Side-chain swaps in a minibinder for a Collinsella DUF86 protein

The target is a DUF86 domain-containing protein from unclassified Collinsella.

Target sequence: MTEPEIEIFHQMLLRCDDIAGKLDYFDVDESLWQHSPYIRDSFLISVSQIGELVSKISPETCRRYFPDIEWQQIRGMRNIIVHVYANVDYDIVWDVVNEEAPKLKQTLLKNDDIRREYESTLVVEEDIEEDILGYFGALDPIVGDGADGRIPQDGNRP

Starting minibinder sequence: MSEELKEAFVETHTAFLDAKYELRKAAKKNGKNSEEVKELLKELDKAFKAFKKIFKKLLEAEEE

Structure prediction before any mutation:
């Protein structure tokens, strides 16, 4: 796969991290989701941006390196805003942000070139302001081993 | 979502994610202790605060 495509996958990973970060940092649970149209729309925008990134990767690269990913479904997410915004199934979007985005991240990181690029760009936890650190959490690789009690959350790290 | 609030969200959220990406690239290229990384950490903090302010407005708009 080409270096520009590795950079596109890197940006996709950062979008997956951001989705998880928004859910955890702002305590977006199912109740808030069901009662907050503006919040749902903000996540729909994030999901559609992943679909836009996928459109920049050759179909051959997608089939060769990730044959088990439903790429056409991911590409279709970019069209949700343009063509069916009024009829968006937000139960599906909820599943995408909570389950499919983390799964996509895990699958992409199985590729050595993508994983090395993602990990080679880590920034040490000490240099990041504590408030941002709470947003990134232990699963965001911009944060090293900072999943200990320094994150000011009431329960676990987020 | 109002068009103004949507535009503010997209702008601040994109700026935050761009700042994060640029910081990561600079850390790889120049080293995590470089002056460029130190400057980009300040930019990241500024962008995050702007994004957080707008996202909190999304949360509050549901109560109107």
């Amino acid at each position: 796969m080409t270096e520009p495509e590795i950079e596109i996958f890197h940006q996709m990973l950062l979008r997956c991290d951001d989705i998880a970060g928004k859910l955890d940092y702002f305590d977006v649970d199912e109740s808030l989701w069901q009662h907050s149209p503006y919040i749902r729309d903000s996540f729909l925008i994030s999901v559609s941006q992943i679909g836009e990134l996928v459109s920049k990767i050759s179909p051959e690269t997608c089939r060769r390196y990730f044959p088990d990913i439903e790429w056409q479904q991911i590409r279709g997410m970019r069209n949700i805003i343009v063509h069916v915004y009024a009829n968006v199934d937000y139960d599906i979007v909820w599943d995408v942000v909570n389950e499919e985005a983390p799964k996509l991240k895990q699958t992409l990181l199985k590729n050595d070139d993508i994983r090395r690029e993602y990990e080679s760009t880590l920034v040490v936890e000490e240099d990041i302001e504590e408030d941002i650190l709470g947003y990134f959490g232990a699963l965001d690789p911009i944060v090293g081993d900072g999943a200990d009690g320094r994150i000011p959350q009431d329960g676990n790290r987020p | 979502m109002s068009e103004e609030l949507k535009e503010a969200f997209v702008e601040t959220h994109t700026a935050f994610l761009d700042a994060k990406y640029e910081l990561r690239k600079a850390a790889k290229k120049n080293g995590k202790n470089s002056e460029e990384v130190k400057e980009l950490l300040k930019e990241l903090d500024k962008a995050f605060k702007a994004f957080k302010k707008i996202f909190k407005k999304l949360l509050e708009a549901e109560e109107e």

All structures and binding changes described here are predicted by computation, and none has been measured at the bench.

The first mutant has serine in place of Met1 and lysine in place of Asp45. In the starting binder, Met1 rests against target Tyr38 and Asp41, and Asp45 against target Glu129. Predicted binding is about the same. Ser1 finds no lasting partner, and Lys45 lies against target Ile132. Neither old contact seems essential, and the starting sequence remains the working design.

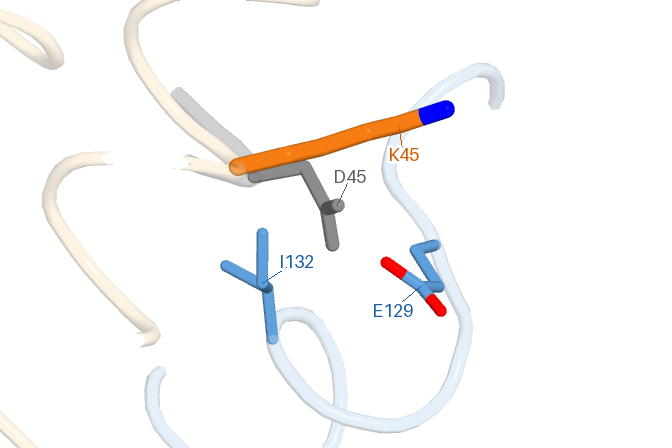
Lysine in place of Asp45 near target Glu129 and Ile132, with the old side chain gray, the new one orange and target residues blue. These views use one predicted model apiece and draw its polar contacts as dashes; some don't hold up in repeat predictions, and the text doesn't count them.

The next mutant puts valine in place of Phe48 and tyrosine in place of Ala61, both in helix 2. Phe48 touches target Tyr25, Asp131, Ile132 and Tyr135, while Ala61 touches target Tyr38. The modelled interaction gets much weaker. No reliable bound arrangement emerges to explain it. Valine may underfill the site, or tyrosine may crowd the target. Both swaps are dropped.

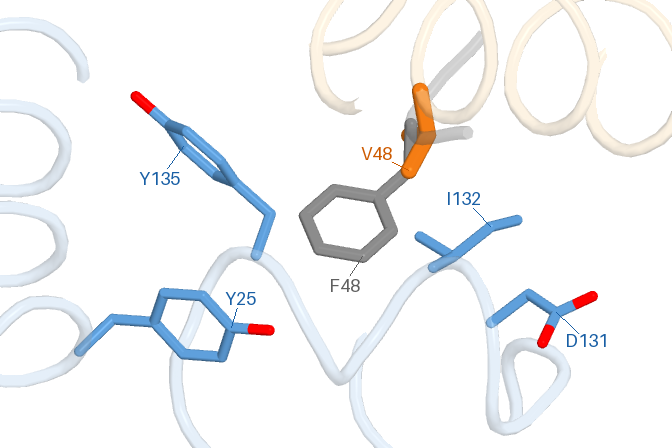
Valine in place of Phe48, with target Tyr25, Asp131, Ile132 and Tyr135.

Tryptophan in place of Tyr21 comes with arginine in place of Glu63. Tyr21, in helix 1, hydrogen-bonds to target Glu7 and lies against target His10, Gln11 and Leu14; Glu63 has no regular partner. This mutant is predicted to bind more tightly and becomes the working design. Trp21 gives up the hydrogen bond but keeps the other contacts, and binder Lys28 gains a salt bridge to target Glu3. Since Arg63 is also unengaged, the broader ring is the likelier cause, though it is not tested alone.

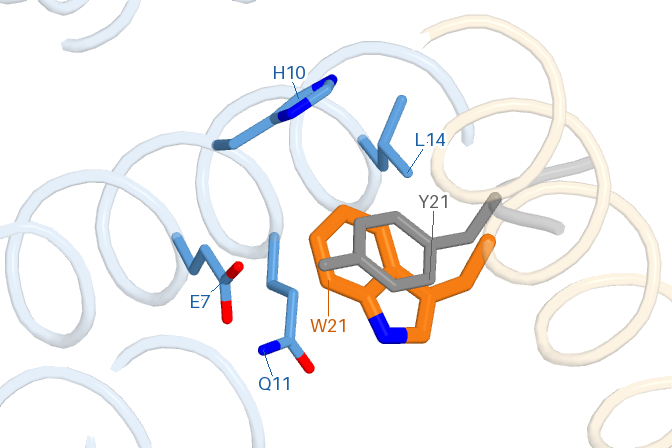
Tryptophan in place of Tyr21, with target Glu7, His10, Gln11 and Leu14.

Serine in place of Met1 returns, now with arginine in place of Leu41. Met1 touches target Tyr38 and makes a backbone hydrogen bond to it, and Leu41 meets target Val123 and Ile128. The modelled interaction is essentially unchanged, so neither swap is kept. Ser1 again disengages, while Arg41 forms a salt bridge with target Glu125, perhaps offsetting the lost hydrophobic contact.

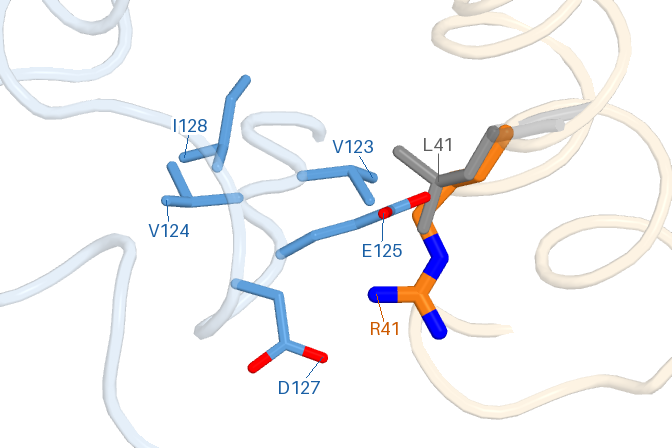
Arginine in place of Leu41, with target Val123, Glu125 and Ile128.

Another mutant combines isoleucine in place of Lys20, glycine in place of Arg24 and glutamate in place of Phe55. Lys20 only grazes target Leu14, Asp17 and Phe136. Arg24 hydrogen-bonds to the target's His10, Thr121 and Tyr118 backbone, and Phe55 sits against target Lys22, Phe26 and Ile39. The mutant is predicted to bind far more weakly and is set aside. Its placement on the target is uncertain. Plausibly, glycine removes a polar anchor and loosens the helix, while glutamate brings charge to a largely hydrophobic patch.

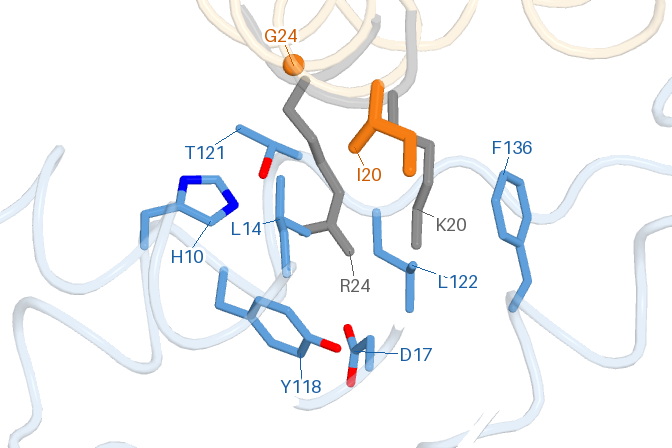
Glycine in place of Arg24 and isoleucine in place of Lys20, laid onto the earlier design's pose, with target His10, Leu14, Tyr118 and Thr121.

Near the binder's two ends, valine goes in place of Met1 and leucine in place of Glu62. Both old residues touch target Tyr38, and Glu62 also bonds to its backbone and meets target Ser36. The modelled interaction gets weaker, and the working design stands. Val1 still reaches target Tyr38, and Leu62 settles against target Leu32, Ser36 and Ile39. These contacts apparently do not repay the hydrogen bonds lost at both positions.

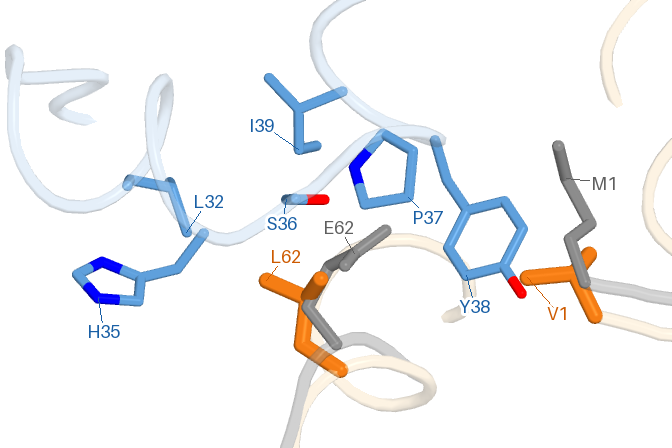
Leucine in place of Glu62 and valine in place of Met1, with target Leu32, Ser36, Tyr38 and Ile39.

Helix 1 next takes phenylalanine in place of Lys6, tyrosine in place of Phe16 and glutamine in place of Lys20. In the working design, Lys6 has no lasting contact, Phe16 touches target Tyr135, and Lys20 skims target Leu14, Asp17 and Phe136. The modelled interaction gets stronger, and all three swaps carry forward. Phe6 lies against target Tyr38, Asp41 and Ser42, Tyr16 retains target Tyr135, and Gln20 rests on target Leu14. The new aromatic contact at position 6 is a likely contributor, but the swaps cannot be separated.

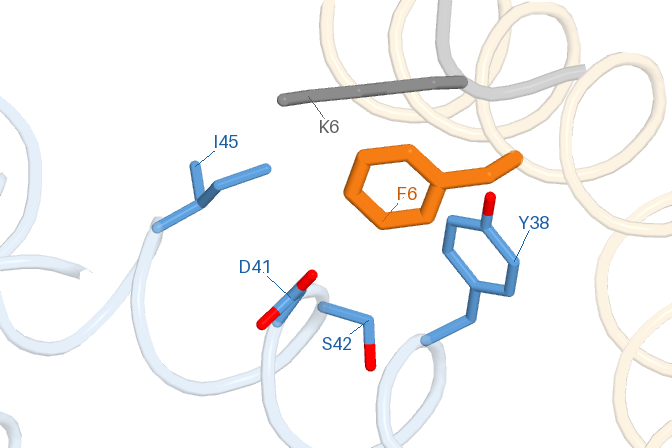
Phenylalanine in place of Lys6, with target Tyr38, Asp41, Ser42 and Ile45.

Asparagine in place of Phe51 is paired with methionine in place of Glu62. Phe51 contacts target Lys22, Phe26 and Tyr135, and Glu62 contacts target Ser36, Tyr38 and Ile39. This mutant is predicted to bind much more weakly and is not kept. Met62 has the same neighbours as the glutamate, whereas Asn51 only brushes target Tyr135. The missing ring is the more likely cause.

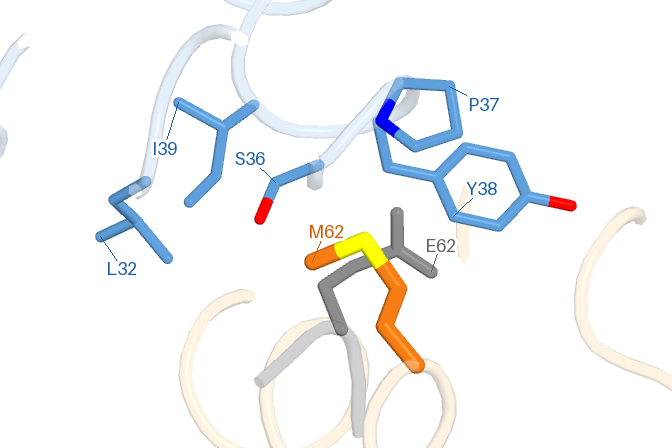
Methionine in place of Glu62, with target Ser36, Tyr38 and Ile39.

The following mutant has methionine in place of Leu41 and glutamine in place of Phe51. Leu41 lies along target Val123, Glu125 and Ile128, and Phe51 among target Lys22, Phe26 and Tyr135. The modelled interaction gets far weaker, so the pair is discarded. Met41 preserves the leucine's contacts, but Gln51 scarcely reaches target Asp18 and Tyr135. A longer amide seems no substitute for a ring among these aromatic side chains.

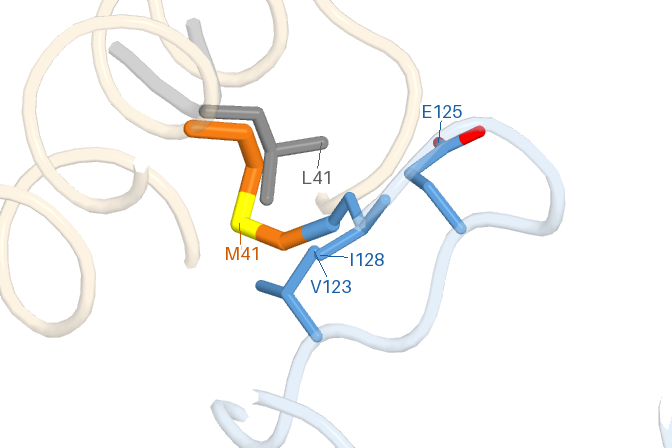
Methionine in place of Leu41, with target Val123, Glu125 and Ile128.

Next come serine in place of Phe6, histidine in place of Phe51 and glutamate in place of Lys56. Phe6 covers target Tyr38, Asp41 and Ser42, while Phe51 and Lys56 both touch target Phe26. The mutant is predicted to bind far more weakly, leaving the working design unchanged. Ser6 loses hold, His51 just grazes target Lys22, and Glu56 shifts to target Leu139. Losing hydrophobic surface on both helices probably hurts, and position 51 again engages poorly with a polar side chain.

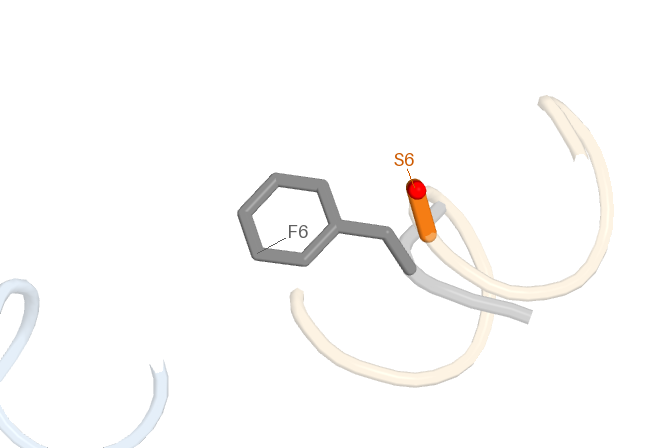
Serine in place of Phe6, with the old binder laid onto the new pose and no target residue close enough to draw.

Asparagine in place of Ser2 accompanies glutamate in place of Leu59. Ser2 touches target Tyr38, and Leu59 touches target Phe26 and Ile39. The modelled interaction gets weaker, and neither swap is retained. Asn2 keeps its neighbour, but Glu59 leaves both of the leucine's partners for target Leu32. A carboxylate probably suits this nonpolar surface poorly.

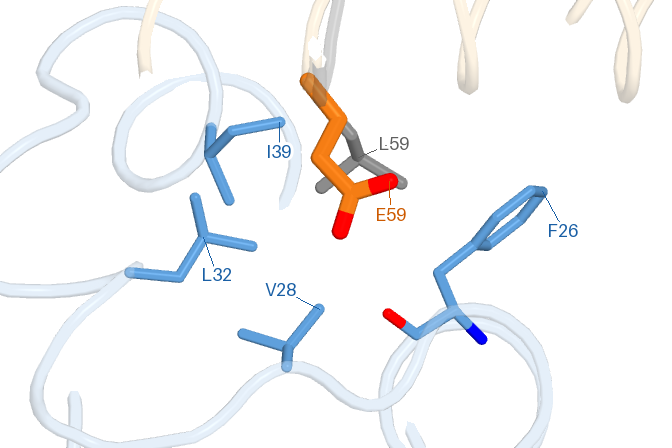
Glutamate in place of Leu59, with target Phe26, Val28, Leu32 and Ile39.

A triple mutant carries arginine in place of Glu3, tryptophan in place of Leu41 and leucine in place of Phe55. Glu3 brushes target Tyr38, Leu41 meets target Val123, Glu125 and Ile128, and Phe55 meets target Lys22, Phe26 and Ile39. The mutant is predicted to bind much more weakly and is dropped. The complex is too uncertain for its contacts to be read. Tryptophan may be too bulky for its site, or leucine too small to replace the ring.

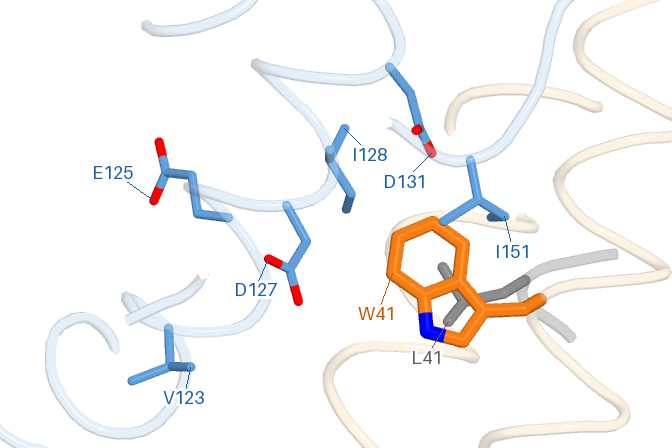
Tryptophan in place of Leu41, with target Val123, Glu125, Asp127 and Ile128.

Helix 2 then takes phenylalanine in place of Leu44, which touches target Ile132, and valine in place of Leu59, which touches target Phe26 and Ile39. The modelled interaction gets stronger, making this the working design. Phe44 stays on target Ile132, while Val59 only skims target Phe26, Leu32 and Ile39. Elsewhere, binder Tyr16 gains a hydrogen bond to target Asp18, and binder Asp45 moves away from the like-charged target Glu129. The swapped residues' own contacts do not explain the gain, which may come from a small shift in fit.

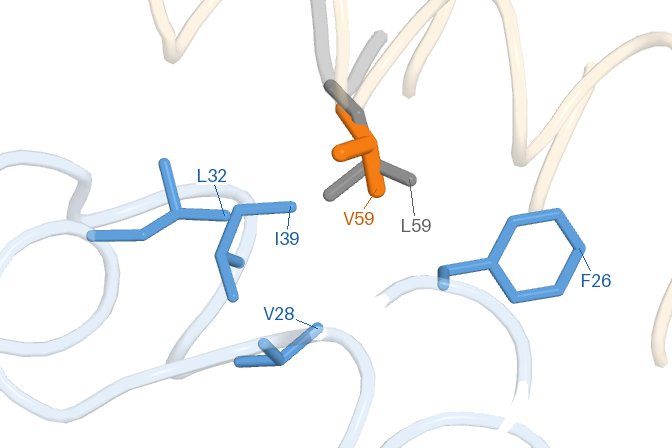
Valine in place of Leu59, with target Phe26, Val28, Leu32 and Ile39.

Glycine in place of Arg24 now comes with methionine in place of both Phe55 and Leu58. Arg24 bonds to target His10, Tyr118 and Thr121, Phe55 touches target Lys22, Phe26, Ile39 and Ser42, and Leu58 touches target Ile39. This mutant is predicted to bind more weakly and is not adopted. Gly24 has only faint contact with target Thr121, Met55 keeps just target Lys22 and Phe26, and Met58 adds target Tyr38. The lost arginine network probably matters, although the reduced coverage at position 55 may too.

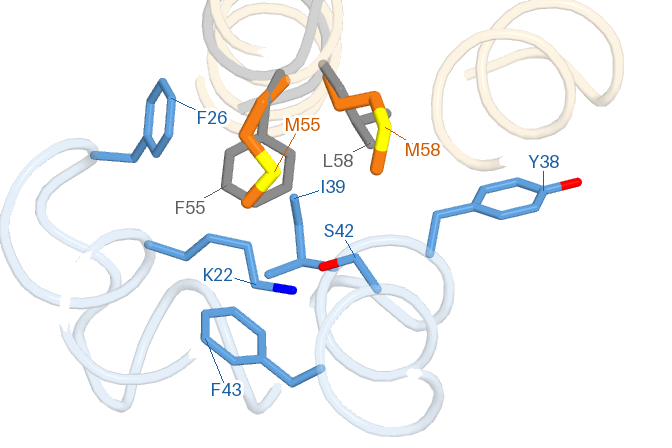
Methionine in place of Phe55 and of Leu58, with target Lys22, Phe26, Tyr38, Ile39 and Ser42.

Tyrosine next goes in place of both His13 and Trp21. His13 hydrogen-bonds to target Asp18 and Lys22, and Trp21 spans target Glu7, His10, Gln11 and Leu14. The modelled interaction gets much weaker, so the working design stays. Tyr13 bonds to target Asp18 and Ser46, while Tyr21 hardly reaches target Glu7 and Gln11. Binder Arg24 also loses its bond to the backbone of target Tyr118. Because Tyr21 makes full contact in the starting design, the longer side chain at position 13 may be displacing the helix.

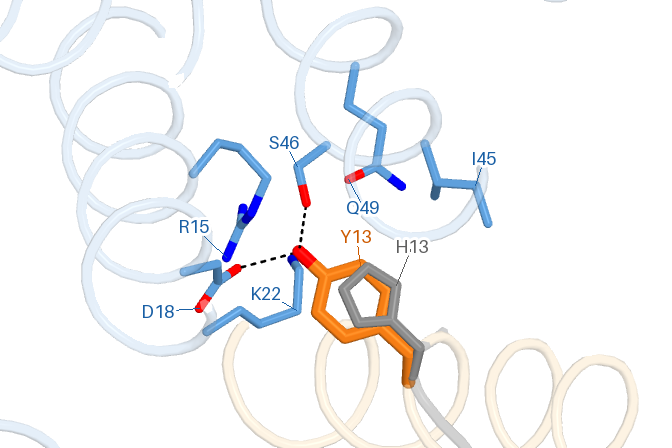
Tyrosine in place of His13, with target Asp18, Lys22, Ile45 and Ser46.

Asparagine in place of Gln20 is combined with phenylalanine in place of Val59. Gln20 rests on target Leu14, and Val59 lightly touches target Phe26, Leu32 and Ile39. The mutant is predicted to bind more weakly and is set aside. Phe59 engages those neighbours more fully, but Asn20 nearly loses target Leu14, binder Lys52 leaves target Phe26, and binder Asp45 again approaches target Glu129. Extra local contact may come at the expense of the wider fit.

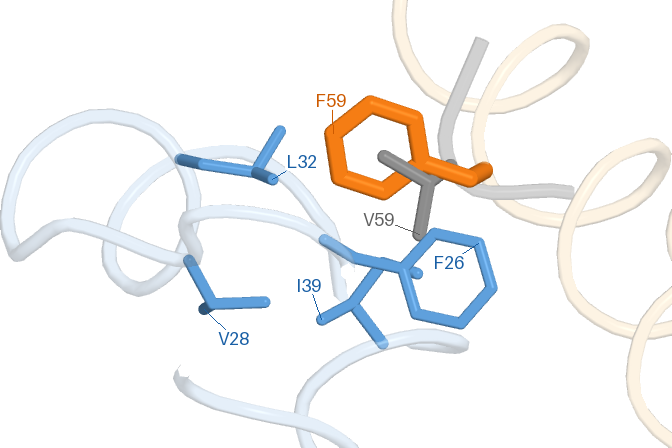
Phenylalanine in place of Val59, with target Phe26, Val28, Leu32 and Ile39.

Another mutant has aspartate in place of Leu17 and serine in place of Trp21. Leu17 lies against target Arg15 and Asp18, and Trp21 against target Glu7, His10, Gln11 and Leu14. The modelled interaction gets weaker, and both swaps are dropped. Binder Asp17 forms a salt bridge with target Arg15, but Ser21 merely grazes target Gln11. The new ion pair apparently cannot make up for the lost hydrophobic surface.

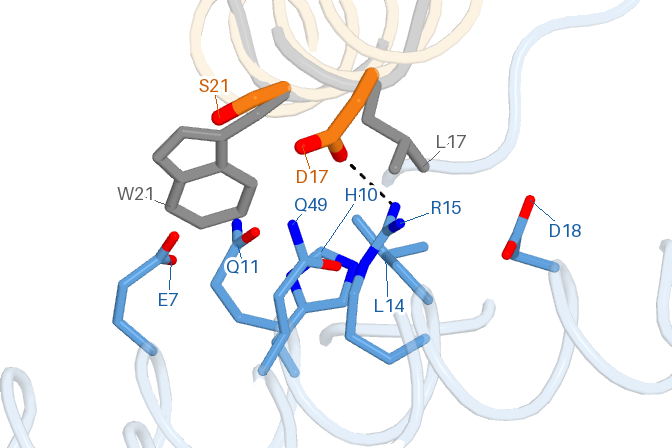
Aspartate in place of Leu17 and serine in place of Trp21, with target His10, Gln11, Leu14, Arg15 and Asp18.

Leucine in place of Ser2 is tried with isoleucine in place of Arg24. Ser2 touches target Tyr38, and Arg24 bonds to target His10, Tyr118 and Thr121 while lying against target Leu14 and Leu122. This mutant is predicted to bind more weakly and is not kept. Leu2 retains target Tyr38, and Ile24 touches target His10, Leu14 and Thr121 without hydrogen bonds. This suggests that the site favors arginine's polar tip as well as its bulk.

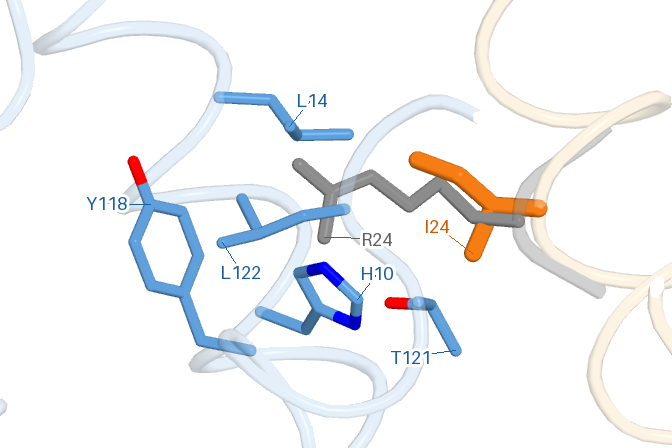
Isoleucine in place of Arg24, with target His10, Leu14, Tyr118, Thr121 and Leu122.

The best design overall is the working design carrying Phe6, Tyr16, Gln20, Trp21, Phe44, Val59 and Arg63. It is predicted to bind far more tightly than the start, and its interface is modelled with confidence.

Final sequence: MSEELFEAFVETHTAYLDAQWELRKAAKKNGKNSEEVKELLKEFDKAFKAFKKIFKKLVEAERE

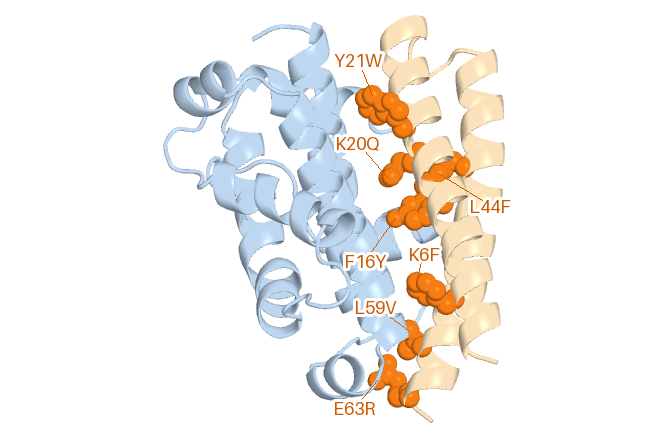
The whole final complex, with the target pale blue, the binder pale orange and the side chains that differ from the start as orange spheres.

The predictions favor large aromatic side chains on both binder helices, supported by a few polar anchors. Because every mutant combines swaps, each position's role is an inference. On helix 1, they favor phenylalanine at 6 against target Tyr38 and tryptophan at 21 across target His10, Gln11 and Leu14, with leucine at 17 and glutamine at 20 nearby. The anchors are His13 and Tyr16, both bonded to target Asp18, and Arg24, bonded to target His10, Tyr118 and Thr121. Binder Lys28 complements target Glu3, Glu7 and Glu117.

On helix 2, the predictions favor phenylalanines at 44 and 48 facing target Ile132, Tyr135 and Phe136, and at 51 and 55 facing the patch around target Lys22, Phe26 and Ile39. A modest hydrophobic residue suits position 59, and a glutamate able to hydrogen-bond suits 62, while position 1 appears tolerant. The changes to avoid, by these predictions, are polar residues at 51, smaller replacements for the rings at 6, 21, 48 and 55, negative charge at 55 or 59, and loss of the arginine at 24. Added bulk at 13, 41 or 59 also calls for caution.